# A nanobody against the InsJ-like helix-turn-helix protein

The nanobody covered a mostly helical surface of its target, where aliphatic side chains and a tyrosine lay among charged residues, next to a short glycine-containing turn. The target was the insertion element IS150 protein InsJ-like helix-turn-helix domain-containing protein from Bacillota, or possibly one domain of it.

Target sequence: MDIGRTTTFDERVSVVEDCIANDHNYAVMAKKHKVSYQQVYTWVKKYEKNGVEALKDHRGRTKPVEEMSELEKLRYENRMLKAEKLQQQMEIDFLKKSKR

Starting nanobody (VHH, 122 residues): QVQLQESGGGLVQAGGSLRLSCAASGRITSNYVIGWFRQAPGKEREFVAAVRWSDGTTYNADSVKGRFTISRDNAKNTVSLQMNSLKPEDTAVYYCAASLVLSESESFYLYWGQGTQVTVSS

The predicted pose of the binder on its target:
Amino acid sequence: MDIGRTTTFDERVSVVEDCIANDHNYAVMAKKHKVSYQQVYTWVKKYEKNGVEALKDHRGRTKPVEEMSELEKLRYENRMLKAEKLQQQMEIDFLKKSKR
Amino acid sequence: QVQLQESGGGLVQAGGSLRLSCAASGRITSNYVIGWFRQAPGKEREFVAAVRWSDGTTYNADSVKGRFTISRDNAKNTVSLQMNSLKPEDTAVYYCAASLVLSESESFYLYWGQGTQVTVSS
């Protein structure tokens, strides 16, 4: 898993666009764009939850992944997977409402 | 990068019809949703309708259901909004926008056109 790097807003948008177009394949996108798996995963999930503004703020709110223990990495991934489940349910609910 | 350009706005009498077009250029993938928003003077921008690029599935705000129809034309790379039975309260600047998530919230829309004025006189 690659170490994360500093990115610009435009880069984050491009990564999110590419990742969604490639069936949410976070690992492939991380390698392609030379960023970490956690960066891609987080950007896509933040965008899908909160929209474009979620991609503009990168001020040091998240500890770099390379500083995490294995237990911290597993807890991080668990939280992200739980958030993903909730986001998917919200999208299902929206689509049902919009189609009515 | 996606670029959007609206056209077809203008002045129309109440009860009339108008058709807006949104020309999309750049890298539009099948995952995009193209939507229309409108903003009347002094009001917040509000969702009007959206269409999923991949399959043409459409969604309308309750305020325009039965009157407005959104559609896509893959051959021309355009999205259209047919507006029938227009009312003075439909007067607004209409914006075309693109998102990777289907939502009525403008916060998910990555790219926006410049807007086209629609004025409905009584």

Binding was never measured; every structure and outcome here was computed. Each mutant was made from, and compared with, the best design so far, called the template. Numbering ran sequentially along each chain and followed no antibody scheme.

## 1. S103L and S107V

In the binder's CDR3, S103 had no stable target contact, while S107 made a backbone-to-backbone hydrogen bond with target V52. The predicted interaction suffered badly, and the starting design remained the template. The mutant could not be placed reliably on the target. A β-branched valine may have disturbed the backbone pairing, but the mutations were not tested separately.

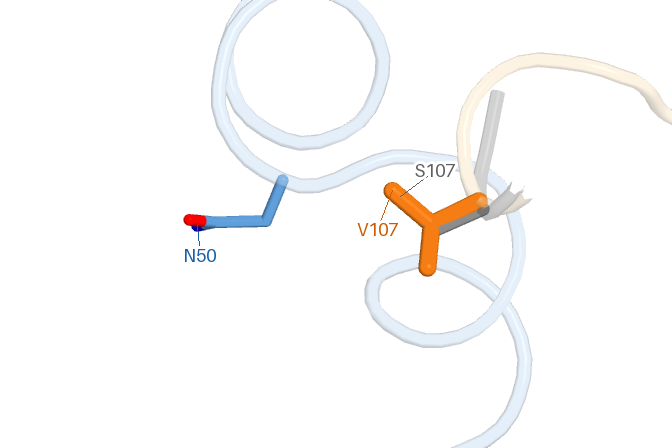
S107V near target N50, with the mutant overlaid on the template's pose (old side chain gray, new one orange, target residues blue). In every panel, a dashed line is a polar contact in that particular model; a bond that most other predictions lack is treated as absent in the text.

## 2. T29S, V101S and S107Y

T29 in CDR1 rested against target A21, V101 in CDR3 lay against target Y47 and E48, and S107 paired with target V52. This binder was predicted to be a far weaker hit than the template and was dropped. No dependable pose emerged. Losing valine's nonpolar contact with Y47 was one plausible cost, though either other mutation could have contributed.

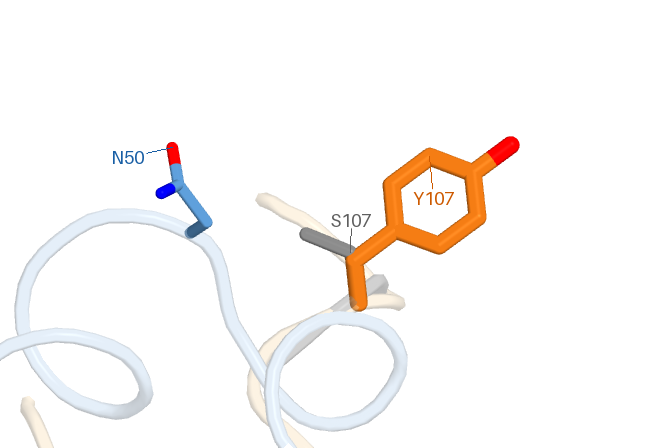
S107Y near target N50, with the mutant overlaid on the template's pose.

## 3. Y32R and L102V

Y32 in CDR1 hydrogen-bonded to target E17, and L102 in CDR3 touched target F94 and L95. With these mutations, predicted affinity decreased, so the template was kept. R32 formed a salt bridge with E17, but V102 had no stable contact. The pose shifted, separating binder N31, Y59 and V101 from target I20, S98 and E48, respectively. The new charge pair apparently could not make up for the lost packing.

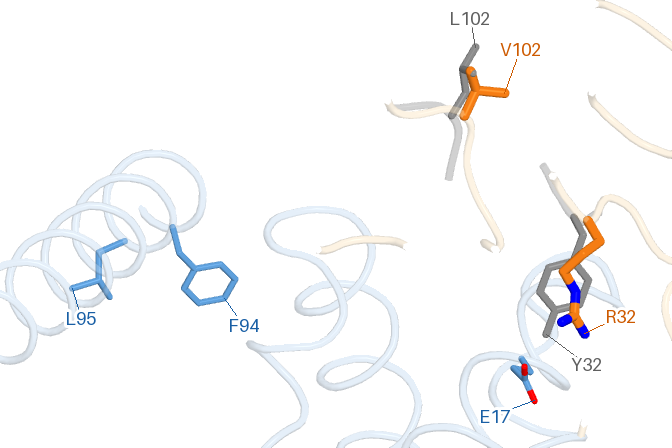
Y32R and L102V with target E17, F94 and L95.

## 4. S103V and L110P

S103 had no regular partner, whereas L110, also in CDR3, sat against target Y47 and V52. Modelled engagement of the target waned sharply, and the mutant was discarded. Its position on the target was uncertain. Proline restricts the backbone and lacks leucine's reach, making L110P the likelier cause, although S103V could not be excluded.

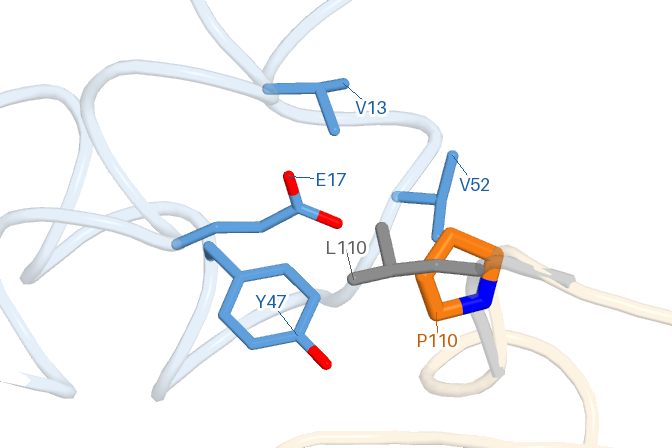
L110P overlaid on the template's pose, with target V13, E17, Y47 and V52.

## 5. L100K, S107R and L110V

L100 in CDR3 contacted target E17, I20 and Y47 and made a backbone hydrogen bond to Y47. S107 paired with target V52, and L110 touched target Y47 and V52. The computed interaction suffered greatly, and the template stood. No trustworthy pose was found. Placing a charge against I20 and Y47 while shortening the side chain at binder position 110 may have undermined the hydrophobic packing.

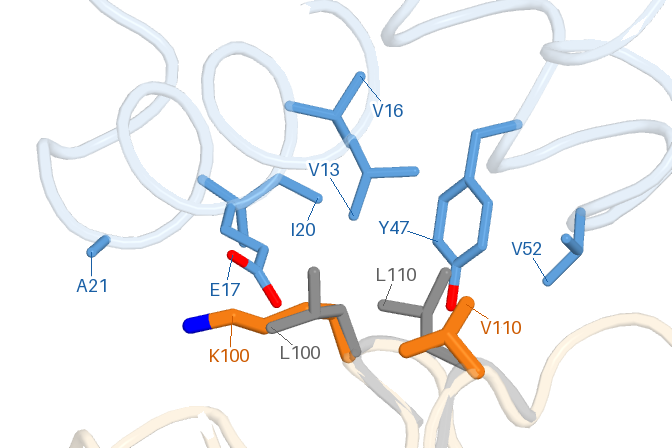
L100K and L110V overlaid on the template's pose, with target residues including V13, E17, I20, Y47 and V52.

## 6. Y111E

Y111, at the end of CDR3, both leaned on target E17 and hydrogen-bonded to it. The mutant was a far weaker predicted hit than the template and was rejected. It had no reliable pose, and here a single mutation was responsible. Glutamate removed the aromatic ring and probably set a repulsive negative charge beside E17.

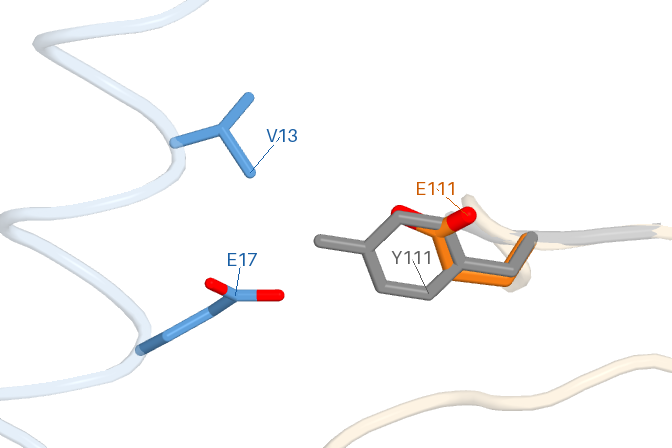
Y111E overlaid on the template's pose, with target V13 and E17.

## 7. N31S and L110I

N31 in CDR1 touched target I20, and L110 lay against target Y47 and V52. Predicted affinity increased, and this mutant became the template. I110 kept both of leucine's partners and added target V13. S31 only grazed target I20 and A21, and binder Y111 lost its packing against target E17. Isoleucine's shape plausibly suited the hydrophobic patch better, but its effect could not be separated from that of N31S.

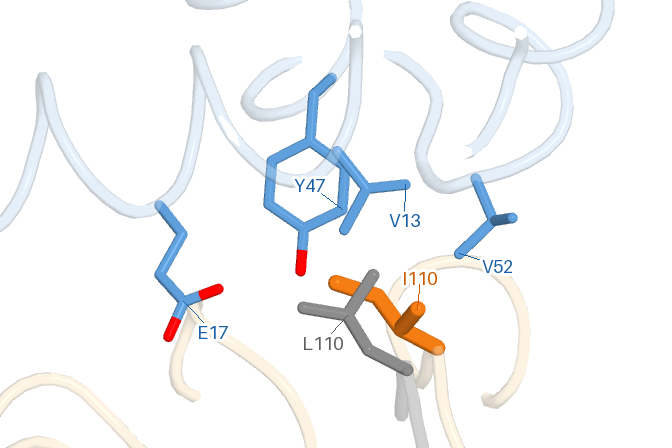
L110I with target V13, E17, Y47 and V52.

## 8. Y59M

In the new template, Y59 in CDR2 rested on target F94, L95 and S98. Predicted engagement persisted almost unchanged, and the mutation was not adopted. M59 made no lasting contact, and the pose shifted. The tyrosine's contacts near the target's C terminus therefore seemed to contribute little.

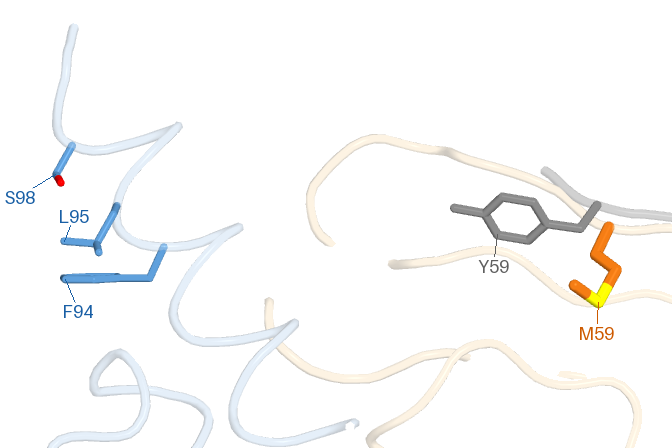
Y59M with target F94, L95 and S98.

## 9. Y32F

Y32 lay against target E17 and donated a hydrogen bond to it. The modelled interaction was essentially unaffected, so the template kept its tyrosine. F32 still touched E17 without the hydrogen bond, and binder Y111 regained its packing there. The hydroxyl appeared dispensable as long as the ring remained.

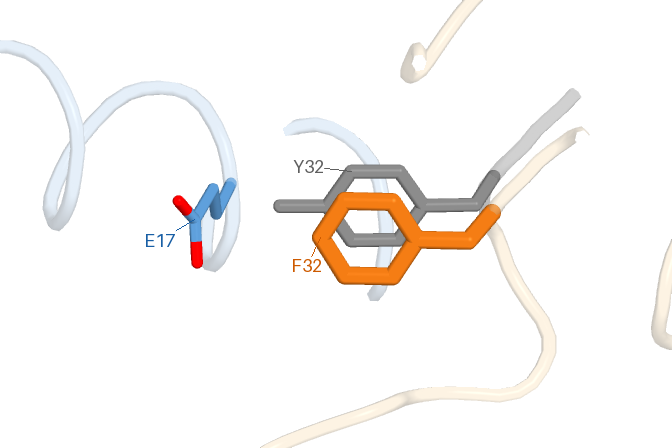
Y32F with target E17.

## 10. E104R and F108Y

In CDR3, E104 touched target F94, while F108 lay across target E48, K49, N50 and G51 and made a backbone hydrogen bond to target Y47. This binder was computed to be a much weaker hit and was set aside. With no credible pose, contacts could not explain the result. The added hydroxyl may have fitted poorly at the turn, or the charge reversal may have been unfavorable.

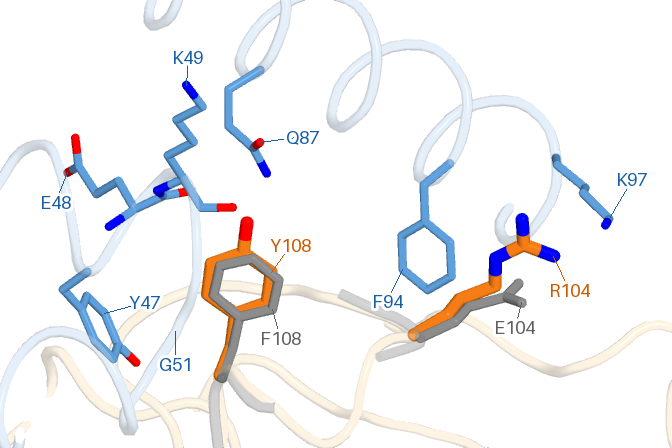
F108Y and E104R overlaid on the template's pose, with target residues including Y47, E48, K49, G51, F94 and K97.

## 11. R27K, S107V and I110G

R27 in CDR1 formed a salt bridge with target E17, S107 paired with target V52, and I110 covered target V13, Y47 and V52. Expected affinity fell steeply, and none of the mutations was kept. The mutant found no well-defined placement. Glycine removed the side chain covering the hydrophobic patch, a likely cost, although S107V had also appeared in an earlier poor mutant.

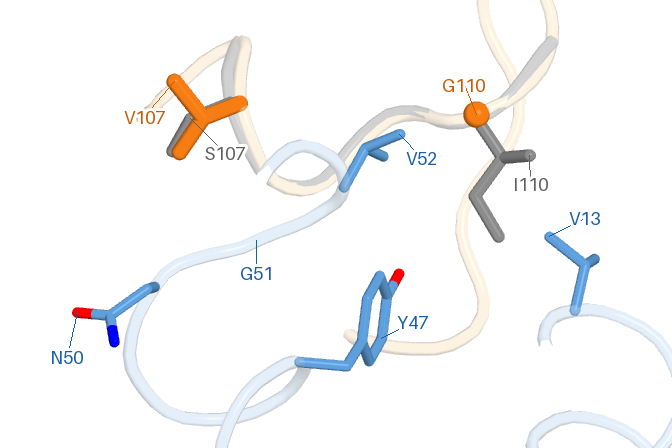
S107V and I110G overlaid on the template's pose, with target V13, Y47, N50, G51 and V52.

## 12. T29N, L100M and S107K

T29 had no stable contact in this template. L100 touched target V16, E17, I20 and Y47, with a backbone hydrogen bond to Y47, and S107 paired with target V52. Predicted engagement intensified, and all three mutations passed into the template.

N29 hydrogen-bonded to the backbone of target E17. M100 retained leucine's contacts apart from V16, and K107 kept the backbone pairing while adding contact with target N50 and G51. Binder I110 and Y111 gained packing against E17, whereas binder F108 lost N50. Any of the mutations might have supplied the gain, but a long, positive side chain was evidently tolerated at binder position 107.

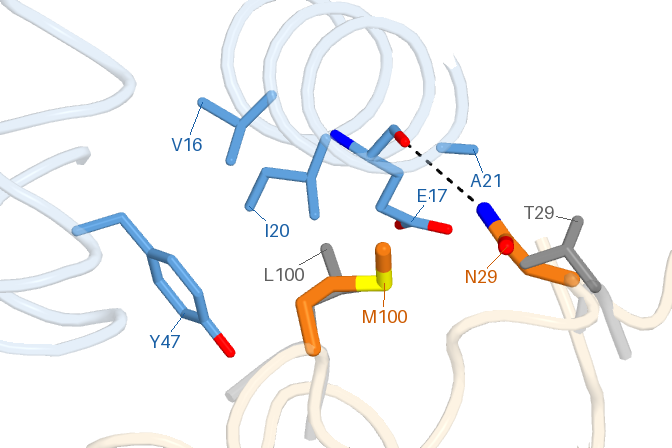
L100M and T29N with target V16, E17, I20, A21 and Y47.

## 13. M100V

M100 lay against target E17, I20 and Y47 and held the backbone hydrogen bond to Y47. The predicted interaction suffered, and methionine stayed. V100 touched the same residues but lost the hydrogen bond, and binder I110 no longer packed against Y47. Binder S31 gained packing and a hydrogen bond at target A21. The shorter, β-branched valine probably altered how CDR3 sat around Y47.

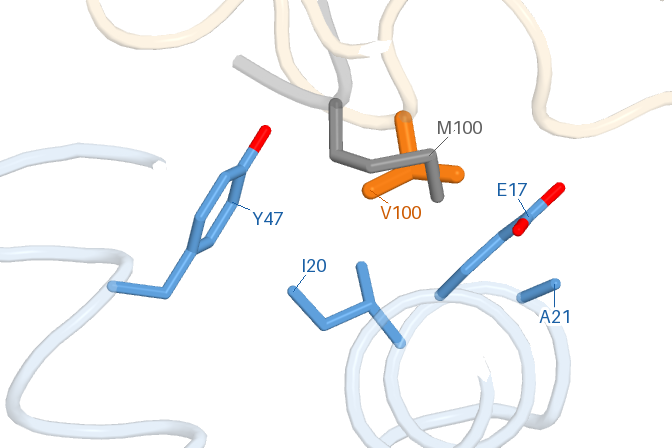
M100V with target E17, I20, A21 and Y47.

## 14. N29Q, S31Y and Y59F

N29 hydrogen-bonded to the backbone of target E17, S31 brushed target I20 and A21, and Y59 touched target S98. The mutant was a far weaker predicted hit than the template and was dropped. Q29 had no stable contact, Y31 rested on A21, F59 scarcely reached S98, and binder I110 lost E17. Larger side chains may have unsettled CDR1 against the helix, though these modest contact changes did not fully explain so large a fall.

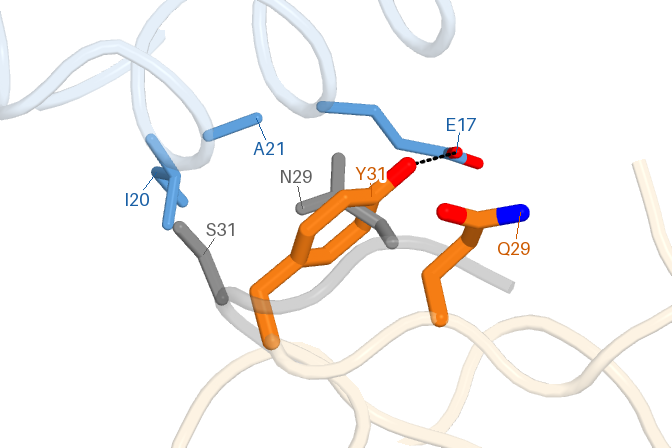
S31Y and N29Q with target E17, I20 and A21.

## 15. M100E, L102F and Y109K

Within CDR3, M100 contacted target E17, I20 and Y47, L102 touched target E91, F94 and L95, and Y109 skimmed target V52. Predicted affinity decreased greatly, leaving the template in place. No reliable complex was obtained. A carboxylate at binder position 100 would have faced both acidic E17 and nonpolar I20, a plausible cause that was not isolated.

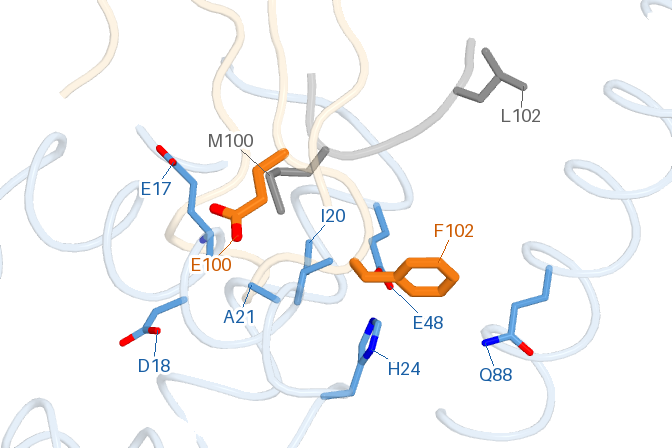
L102F and M100E overlaid on the template's pose, with target residues including E17, I20, A21, E48 and Q88.

## 16. L102I

L102 lay against target E91, F94 and L95. Computed engagement persisted at about the same level, and leucine was retained. I102 touched only L95. As with Y59M, contacts with this C-terminal stretch of the target seemed to matter little.

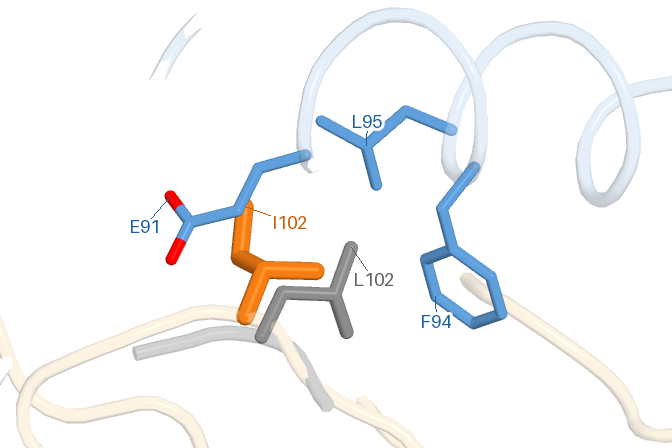
L102I with target E91, F94 and L95.

## 17. W53L

W53 in CDR2 had no consistent contact with the target. The predicted interaction benefited, and the mutant became the template. L53 made no stable contact either, but binder S31 now packed against target A21. The smaller residue may have let neighboring CDR1 settle differently; direct contacts did not explain the gain.

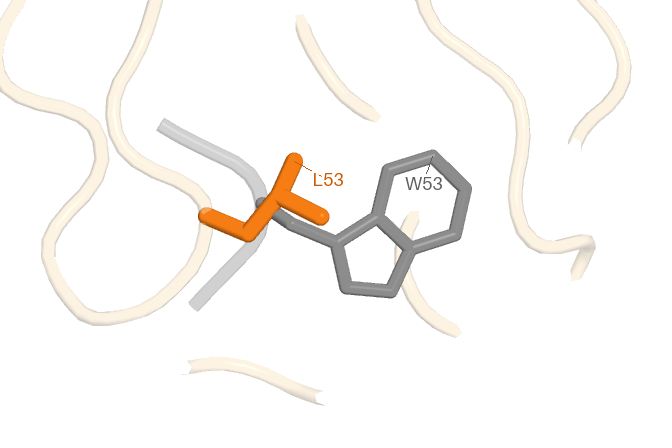
W53L, with no target residue close enough to be drawn.

## 18. Y32N

Y32 hydrogen-bonded to target E17. Modelled engagement waned, and the mutation was rejected. N32 had no lasting target contact and was probably too short to reach E17. Together with the neutral Y32F and the weaker mutant containing Y32R, this suggested that an aromatic ring mattered more here than a polar group.

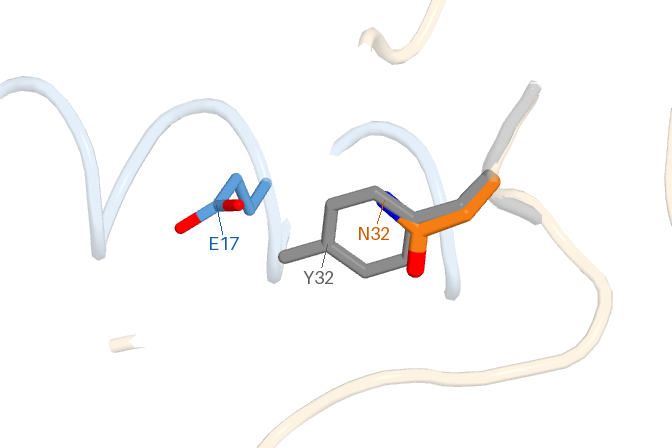
Y32N with target E17, with the template overlaid on the mutant's pose.

## The final design and what the target wants

The best design was mutant 17, which carried T29N, N31S, W53L, L100M, S107K and L110I. It was predicted to be far better than the starting nanobody, and its interface was modelled with confidence.

Final sequence: QVQLQESGGGLVQAGGSLRLSCAASGRINSSYVIGWFRQAPGKEREFVAAVRLSDGTTYNADSVKGRFTISRDNAKNTVSLQMNSLKPEDTAVYYCAASMVLSESEKFYIYWGQGTQVTVSS

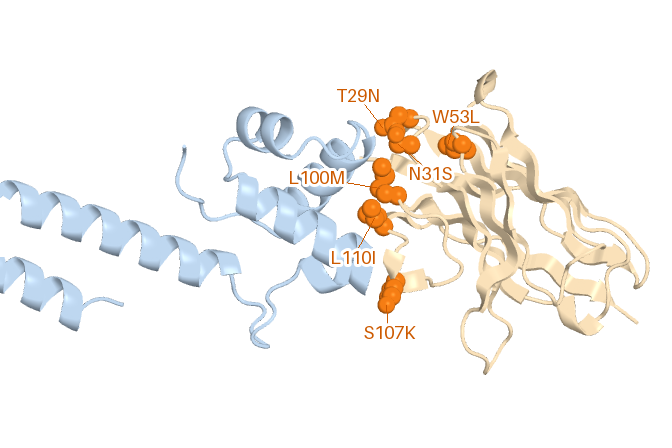
The whole final complex, with the target pale blue, the binder pale orange and the side chains that differ from the start as orange spheres.

The predictions favored a binder whose CDR3 wrapped around target Y47, with hydrogen bonds from binder S99 and the backbones of M100 and F108. They favored a long, uncharged side chain such as methionine at binder position 100, against target E17, I20 and Y47, and a bulky aliphatic one such as isoleucine at 110, over target V13, Y47 and V52. At the target's turn, the best design kept phenylalanine at 108 and the backbone pairing of 107 with target V52, where lysine also added packing.

Beside target E17, the predictions favored aromatic binder residues: tyrosine at 111, and tyrosine or phenylalanine at 32. A small serine at 31 suited the edge near target A21, and leucine was preferred to tryptophan at 53, apparently indirectly. The contacts of binder positions 59 and 102 with the target's C-terminal stretch looked dispensable.

The clearest things to avoid, each tested alone, were glutamate at 111, valine at 100 and asparagine at 32. Charges at 100, proline or smaller residues at 110, and the pair E104R and F108Y also went with large predicted losses, but only in combined mutants, so their individual effects remained uncertain.